The target is a DUF4440 domain-containing protein from Micrococcales, a member of a family named for a domain of unknown function; the sequence shown may be one domain of a longer protein.

Target sequence: MTDATAAAIAGELALLDPALRADRDTASRLIDPEFVEVGQGGRLWDHAAILHEFGSASSMPHVMVSEMDARRLADHLVLVTYVSTIENRSVRRSSIWRDSDVGWRVMFHQGTRID

The binder is an antibody Fv, a heavy and a light variable domain, numbered here sequentially along each chain.

Starting design: VH: QVQLPESGPRLVKPSETLSLTCSVSGESIDSFAYRWTWIRQHPGKGLEWIGNIYFYGRKYYSPSLKTRLTISIDTSKNQFYLRLNSATAADTAVYYCARAILAVTTDGKFGLTMDVWGQGTTVTVSS VL: DIVMTQSPLSLPVTPGEPASISCRSSQSLLNSNFYSSRDWYLQKPGQSPQLLIYLISERFSGVPDRFSGSGSGTYFTLKISRVEAEDVGVYYCMQSLQYYFTFGQGTKVEIK

Predicted starting complex, target first:
């Protein structure tokens, strides 16, 4: 088995891959049924909404990741934090990953614009 | 115990396609934890990375081989494949498959490293 | 293209003595949070390569503690504190940068 922090980092990076996002069945394996996202503009997304958004995007800009860190909060919980940059817009992001019977899944994501 | 035996024809004629299979045993290839990698070593030379593939089909190729190269995966057979079109004598080498994992240090640095290697198979391209 | 340069390319050793191999990457990795690893592999005569050191200084499972890695900037180094006869073979440095891998030329270590 992969270390919990490595599993959470690998999952986070996979969800930034446009090829994975376009594959709804595969993407859903990384997204917790109770998933909630607070978008950088304040919009709330649930499990169904985020998968629908992934499936409707035909292309995605190249995302740069910096300052990525992962910290185990509990045996089954990992916090991942990082900065994403698309063109010249940066967003500070946090995700909570939860281990389950079927593997590690993101249960929470929030982005905050860096202005 | 994870093993990665390589298989395929040992002799390939020039202009034909070099095709190899890596059979993964001891674990599922259908995993977010790993990338599946091909490397080769020409006679008397060093190691050359060919490419890798994630189980859902995302792949990265060495720029020098990209135009002739296809790497593919079949999760139902627990196998991944190498195809190199238009083979020449320059493609004569020992071919290895390897498992790449995401490794993480306690201070938060991370990257891909190859922790399990196959035993290698020699392919000769000759008329 | 990233080029990895190993030095020396040939290293005759006497058992019991220390040995050192260096590797230089043509690009620095330390000013970004790129997903990268700097590894050392050993290929013993007639065998497949095996991982020794990853992420600059982490020893892989089962690797004796006489092997150590260090590095900063564009350089990283493998040291063997006391060479043993079983340590002969070709040592390769490798850098992974995100999903791309680049090997050094190799350093042949042999008993003189």
């Amino acid at each position: 088995m992969t270390d919990a922090t490595a599993a959470a980092i690998a999952g986070e990076l996979a969800l930034l891959d446009p090829a994975l996002r376009a594959d709804r069945d595969t993407a859903s394996r990384l997204i917790d049924p109770e998933f909630v996202e607070v978008g950088q503009g304040g919009r709330l997304w649930d499990h169904a909404a985020i998968l629908h958004e992934f499936g409707s995007a035909s292309s995605m800009p190249h995302v740069m990741v910096s300052e990525m860190d992962a910290r185990r909060l509990a045996d089954h919980l990992v916090l991942v934090t990082y900065v994403s940059t698309i063109e010249n817009r940066s967003v500070r992001r946090s995700s909570i990953w939860r281990d389950s019977d079927v593997g590690w899944r993101v249960m929470f994501h929030q982005g905050t614009r860096i202005d | 115990q994870v093993q990665l035996p390589e298989s395929g024809p040992r002799l390939v004629k020039p202009s034909e396609t070099l095709s190899l299979t890596c059979s993964v045993s001891g674990e599922s290839i259908d995993s977010f934890a790993y990338r599946w990698t091909w490397i080769r070593q020409h006679p008397g030379k060093g190691l050359e990375w060919i490419g890798n593939i994630y189980f859902y089909g995302r792949k990265y190729y060495s720029p020098s081989l990209k135009t002739r190269l296809t790497i593919s995966i079949d999760t139902s057979k627990n196998q991944f494949y190498l195809r190199l079109n238009s083979a020449t004598a320059a493609d004569t080498a020992v071919y290895y498959c390897a498992r790449a994992i995401l490794a993480v240090t306690t201070d938060g640095k991370f990257g891909l490293t190859m922790d399990v290697w196959g035993q290698g198979t020699t392919v000769t391209v000759s008329s | 293209d990233i080029v990895m340069t190993q030095s020396p390319l040939s290293l005759p050793v006497t058992p019991g003595e220390p040995a050192s191999i260096s590797c230089r990457s043509s690009q620095s990795l330390l000013n970004s949070n790129f997903y990268s690893s700097r590894d050392w592999y050993l290929q013993k005569p007639g065998q497949s390569p095996q991982l020794l050191i990853y992420l600059i200084s982490e020893r892989f499972s089962g690797v004796p503690d006489r092997f150590s890695g260090s590095g900063s900037g564009t350089y990283f180094t493998l040291k063997i504190s006391r060479v043993e006869a079983e340590d002969v073979g070709v040592y390769y440095c490798m850098q992974s940068l995100q999903y791309y891998f680049t090997f050094g030329q190799g350093t042949k270590v042999e008993i003189k």

The site on the target combined a greasy helical surface, including A6, I9, A10, L13, L20 and L30, with charged residues around it: R29 on a helix and D17 and D69 beside it. In the starting design, heavy F32 and F55 covered the region around T26 and R29, while heavy L102, V104 and F110 lay over A6, I9, A10 and M68. Heavy D30 formed a salt bridge with the target's R29, and heavy R58 formed one with its D17. Heavy Y56 hydrogen-bonded to D17, and light N33 and Y35 touched S66 and L13. All structures and effects described here were computed, not measured in experiments.

The first variant carried heavy D30W/V104K, and its predicted affinity decreased. W30 lay against the target's R29 and L30 but gave up the salt bridge. K104 kept I9, lost A6 and gained a salt bridge with D69. The binding pose also shifted, and heavy F32 moved away from T26 and R29. A likely reason is that a charged lysine suited the greasy patch around A6 less well than valine, though the two mutations were not separated. The starting design remained the best design so far.

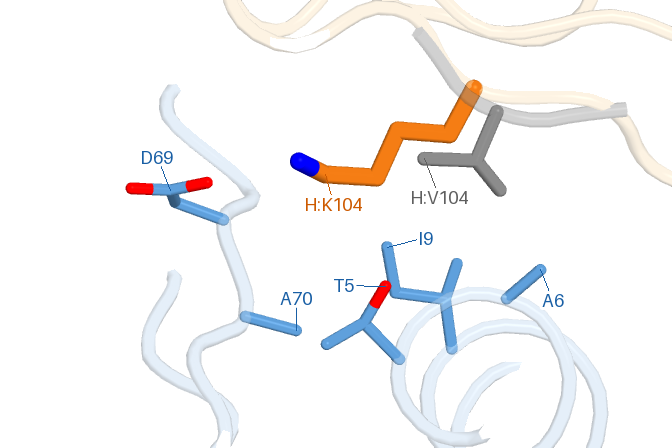
Heavy V104K near target residues T5, A6, I9, D69 and A70, with the old side chain gray, the new one orange and the target blue. These views use one predicted model apiece and draw its polar contacts as dashes; the discussion ignores those that don't recur across predictions.

Heavy S31D/A33V/F110Y came next, and the predicted effect was positive. V33 gained a contact with the target's A10, where A33 had only grazed T2. Y110 kept the contacts of F110 with I9 and M68, and D31 touched nothing steadily. The backbone of heavy D30 also gained a hydrogen bond to R29. The larger nonpolar side chain at 33 may have helped, but the gain belonged to the trio. All three mutations were carried forward.

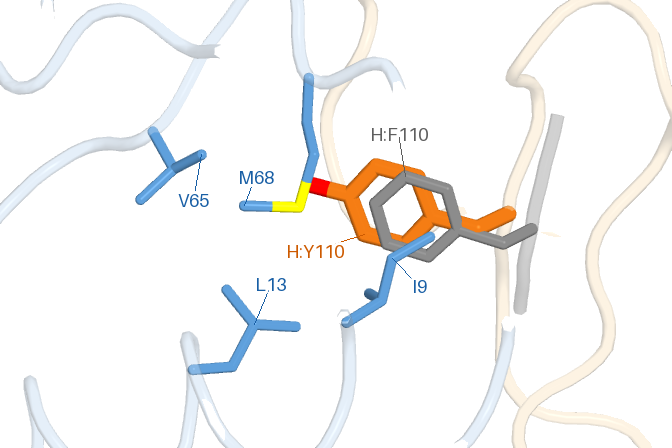
Heavy F110Y beside target residues I9, L13, V65 and M68.

In the following variant, heavy G108S was the only mutation, and it is expected to help. G108, in CDR-H3, had only brushed the target's M68 and D69. The side chain of S108 hydrogen-bonded to D69 and to the backbone of A70, and it also rested against D69. Serine probably helped by supplying a small polar group that glycine lacks. Because nothing else changed, the predicted gain can be credited to this mutation, and S108 joined the best design so far.

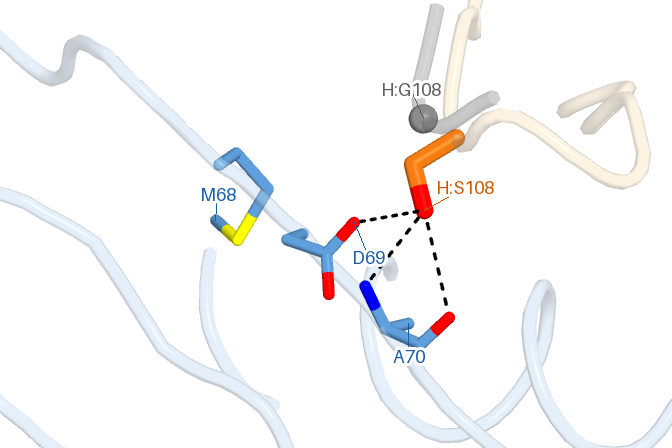
Heavy G108S beside target residues M68, D69 and A70.

For heavy D30E/V33N, the model gave a predicted loss. E30 kept the salt bridge with the target's R29, but the backbone hydrogen bond at that position disappeared. N33 exchanged V33's contact with A10 for one with T2, and heavy F32 lost A14. Polar asparagine was probably a poorer partner for this nonpolar surface than valine, but the share of each mutation is unknown. D30 and V33 were kept.

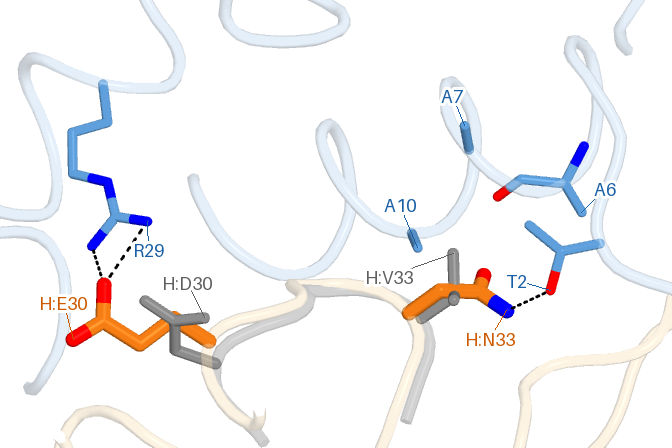
Heavy V33N and D30E with target residues T2, A6, A7, A10 and R29.

Heavy L102M was then paired with light F34L, and predicted affinity was essentially unchanged. L102 had rested on the target's I9 and A10, whereas M102 made only marginal contact with A6 and L13. Neither residue at light 34 had a steady contact. Heavy V33 gained A7 as heavy F32 lost A14, which may have evened out the balance. Neither mutation was carried forward.

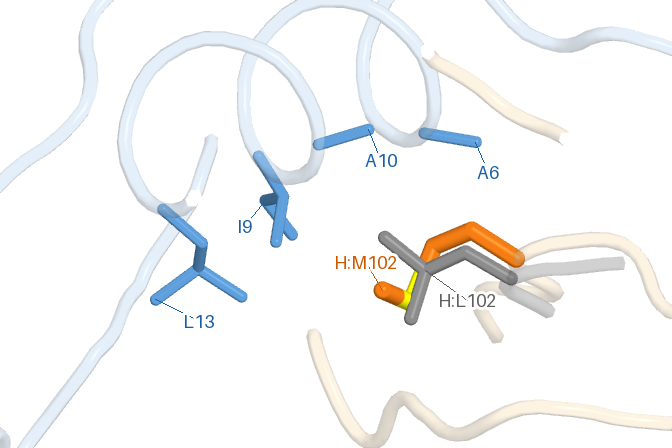
Heavy L102M near target residues A6, I9, A10 and L13.

Heavy Y110F, tested alone, restored the starting residue, with a predicted effect close to neutral. Both side chains lay against the target's I9 and M68. The aromatic ring they share probably mattered more here than tyrosine's hydroxyl, which had no modelled hydrogen bond to the target. The result also gives little reason to credit F110Y for the earlier gain. Y110 stayed in the best design so far.

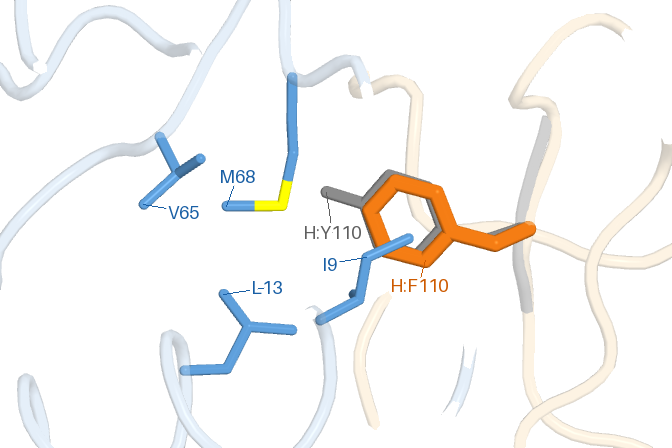
Heavy Y110F beside target residues I9, L13, V65 and M68.

The variant with heavy F32W/Y56K is expected to hurt binding badly. W32 still covered much of the helical surface, adding A10 and G11 but losing R29. K56 left D17, A19, L20 and T26 for salt bridges with the target's D23 and D25. The pose shifted, and heavy D30 lost both its links to R29. New charge pairs evidently did not make up for the contacts given up, although the two mutations cannot be judged apart. F32 and Y56 were retained.

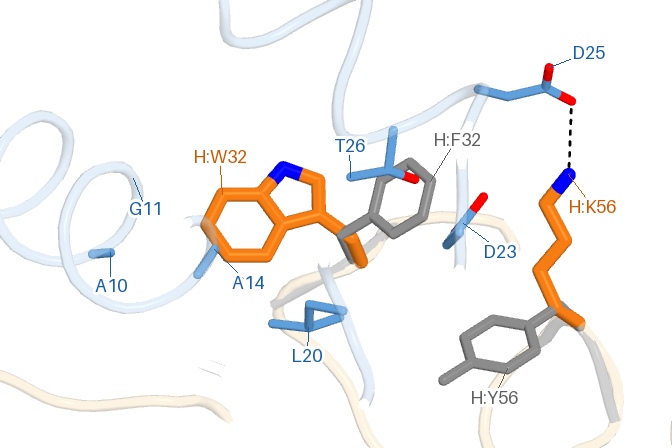
Heavy F32W and Y56K, with the old binder laid onto the new pose, near target residues A10, G11, A14, L20, D23, D25 and T26.

With heavy Y56W/R58F/Y110L, predicted affinity decreased sharply. W56 kept a hydrogen bond to the target's D17 and contacts with A14 and L20. F58 still touched D17 but could not form R58's salt bridge, and L110 barely reached I9 and M68. Heavy S108 also lost its packing against D69. The missing charge pair at 58 is one plausible cause, but three mutations changed together. None was adopted.

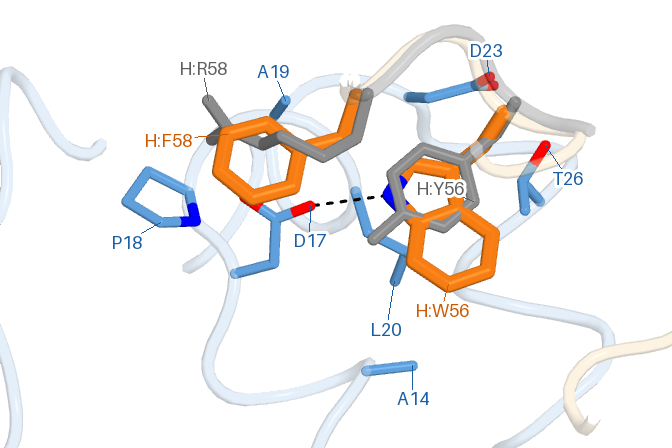
Heavy Y56W and R58F near target residues A14, D17, P18, A19, L20, D23 and T26.

Heavy D30Y/L102F/S108E followed, again with a large predicted loss. Y30 touched the target's R29 without the salt bridge or backbone hydrogen bond of D30. F102 moved from I9 and A10 to L13, and E108 gave up the bonds to D69 and A70 to lie against E67. The pose shifted, pulling heavy F32 off L20 and T26. Placing an acidic side chain near the target's own acids probably worked against binding, but the separate effects remain unresolved. The best design so far did not change.

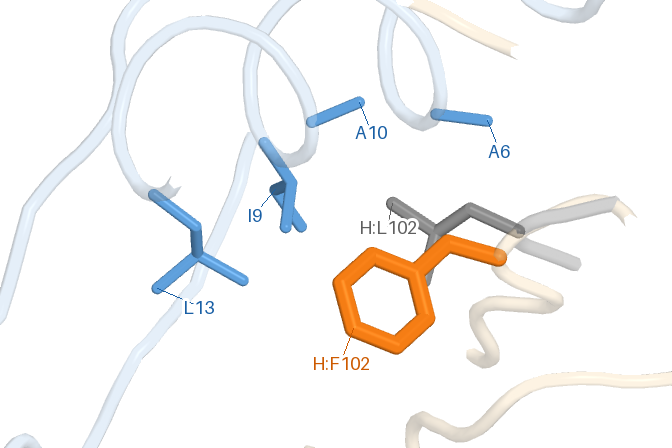
Heavy L102F near target residues A6, I9, A10 and L13.

The next variant, heavy D31H/F32Y, had a strongly negative predicted effect. Y32 gained a side-chain hydrogen bond to the backbone of the target's A7, but lost A14, L20, T26 and R29. The residue at 31 had no steady contact before or after. The added hydroxyl may have suited the greasy pocket of contacts around F32 poorly, though D31H changed too. Both mutations were left out.

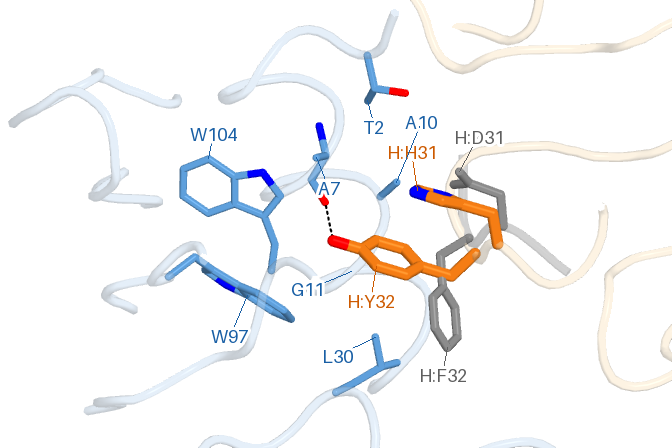
Heavy F32Y and D31H near target residues T2, A7, A10, G11, L30, W97 and W104.

Heavy Y56D/Y110K came with light F34L, and the combination is expected to hurt binding severely. Before the change, Y56 bonded to the target's D17 and covered A19, L20 and T26, while Y110 covered I9 and M68. The model gave no dependable placement for the new side chains, so their contacts cannot explain the result. Repulsion between D56 and the nearby D17 is a possible contributor. The earlier residues were kept at all three positions.

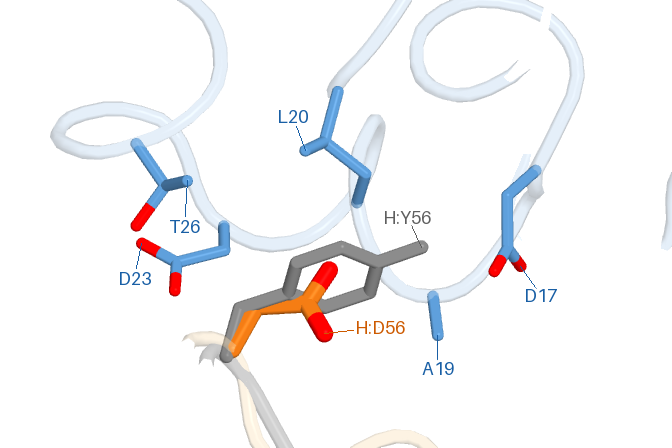
Heavy Y56D, laid onto the earlier design's pose, near target residues D17, A19, L20, D23 and T26.

Heavy R35Q/Y56W brought a predicted gain. W56 preserved the hydrogen bond to the target's D17 and touched A14 and L20, though the contacts with A19 and T26 were lost. Neither R35 nor Q35 had a steady target contact. Tryptophan's large aromatic surface, combined with its ability to hydrogen-bond, may have suited this spot, but R35Q could have contributed indirectly. Since W56 was present in this improved variant, it was unlikely to be the sole cause of the earlier large loss. Q35 and W56 were carried forward.

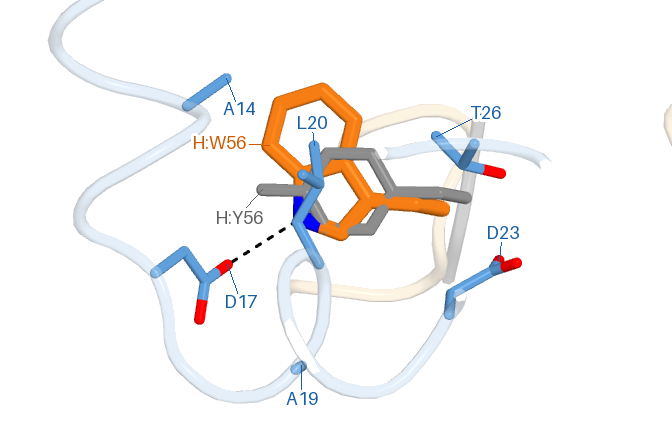
Heavy Y56W near target residues A14, D17, A19, L20, D23 and T26.

Heavy D30T/D115N left predicted affinity about level. T30 lost the salt bridge with the target's R29 but retained the backbone hydrogen bond to it. Residue 115 had no steady contact in either form. The retained backbone bond may explain why losing the charge cost so little, unless D115N offset it. D30 and D115 remained.

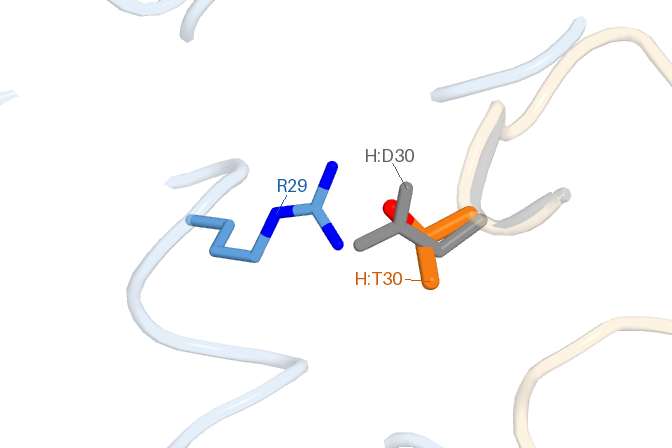
Heavy D30T beside target residue R29.

Heavy R58H and light Y35M were introduced together, and predicted affinity increased. H58 replaced the salt bridge with a hydrogen bond to the target's D17, kept its packing there and added A19. M35 only grazed L13, which Y35 had covered, while light N33 gained a side-chain hydrogen bond to the backbone of M68. Histidine probably worked because it stayed polar enough to pair with D17, but the gain cannot be divided between the chains. H58 and M35 entered the best design so far.

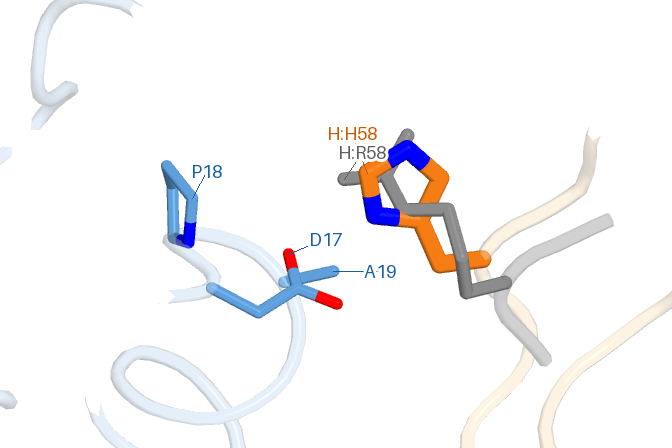
Heavy R58H near target residues D17, P18 and A19.

Heavy T113L was another single mutation, and its predicted effect was negligible. Neither T113 nor L113 had a steady contact with the target, which fits the flat result. T113 was kept.

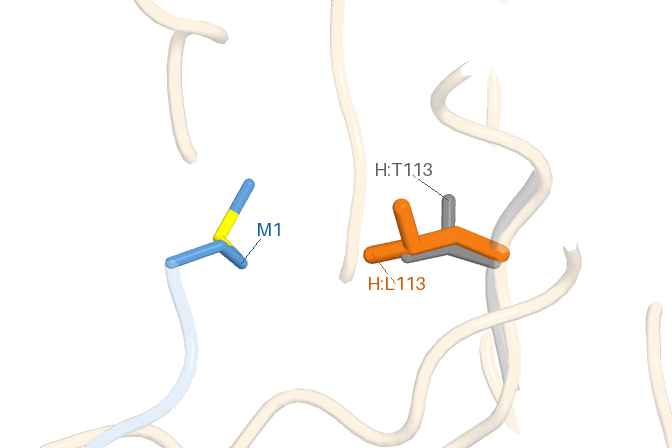
Heavy T113L with target residue M1.

With heavy V33L and light F34V, the model predicted no meaningful change. L33 moved its contact from the target's A10 to A6. V34 kept S66 but lost M64, while light N33 gained a backbone-to-backbone hydrogen bond with M68. These modest exchanges may have balanced out. V33 and F34 stayed.

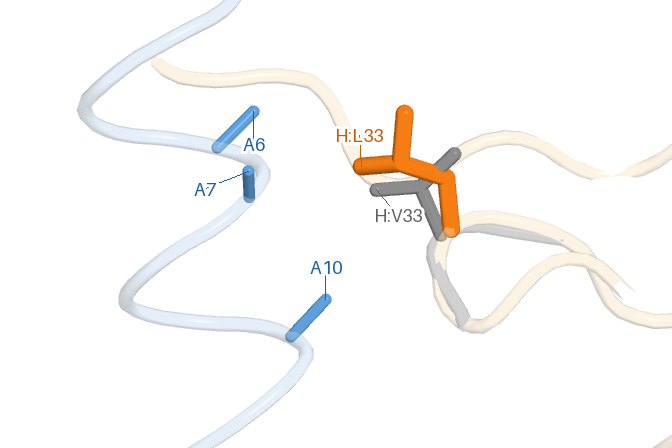
Heavy V33L near target residues A6, A7 and A10.

The overall best was therefore the variant that introduced heavy R58H and light Y35M, with a predicted affinity far above that of the starting design.

Final design: VH: QVQLPESGPRLVKPSETLSLTCSVSGESIDDFVYQWTWIRQHPGKGLEWIGNIYFWGHKYYSPSLKTRLTISIDTSKNQFYLRLNSATAADTAVYYCARAILAVTTDSKYGLTMDVWGQGTTVTVSS VL: DIVMTQSPLSLPVTPGEPASISCRSSQSLLNSNFMSSRDWYLQKPGQSPQLLIYLISERFSGVPDRFSGSGSGTYFTLKISRVEAEDVGVYYCMQSLQYYFTFGQGTKVEIK

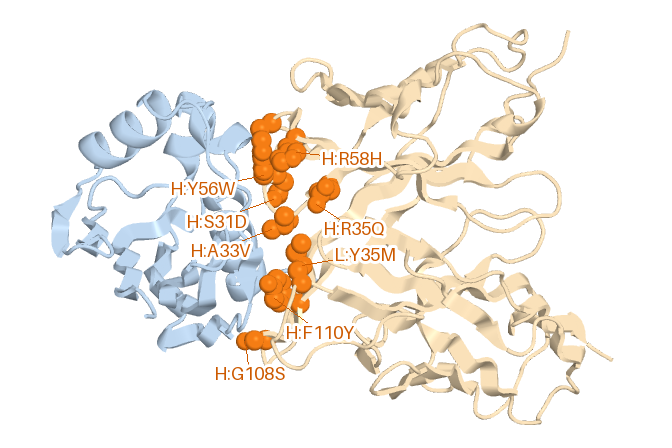
The whole final complex, with the target pale blue, the binder pale orange and the side chains that differ from the start shown as orange spheres.

The predictions favor a binder that covers the target's helical surface with nonpolar and aromatic side chains and meets its charged edges with well-matched polar groups. At heavy 32, phenylalanine is the choice to keep: tryptophan and tyrosine both appeared in much worse variants, though never alone. Heavy 33 favors a modest nonpolar residue; valine and leucine looked similar, while asparagine came with a loss. Heavy 102 and 104 supply nonpolar contacts around I9. Methionine was tolerated at 102, and lysine at 104 accompanied a decline.

Near D17, heavy 56 favors an aromatic residue that can also hydrogen-bond, such as tryptophan or tyrosine; lysine and aspartate there belonged to much worse combinations. Heavy 58 should remain able to pair with D17, as arginine and histidine do and phenylalanine does not. At heavy 30, the backbone hydrogen bond to R29 seems worth preserving, while the salt bridge looks less essential, since threonine was tolerated.

The clearest single lesson is serine at heavy 108, facing D69 and A70; glutamate there is best avoided, though it was tested only in company. Heavy 110 favors an aromatic ring over I9 and M68, with phenylalanine and tyrosine nearly interchangeable. On the light chain, S32 and N33 hydrogen-bond with E67 and M68, while position 34 tolerated several nonpolar residues. Changes at heavy 113 and 115, away from the target, offered no predicted benefit.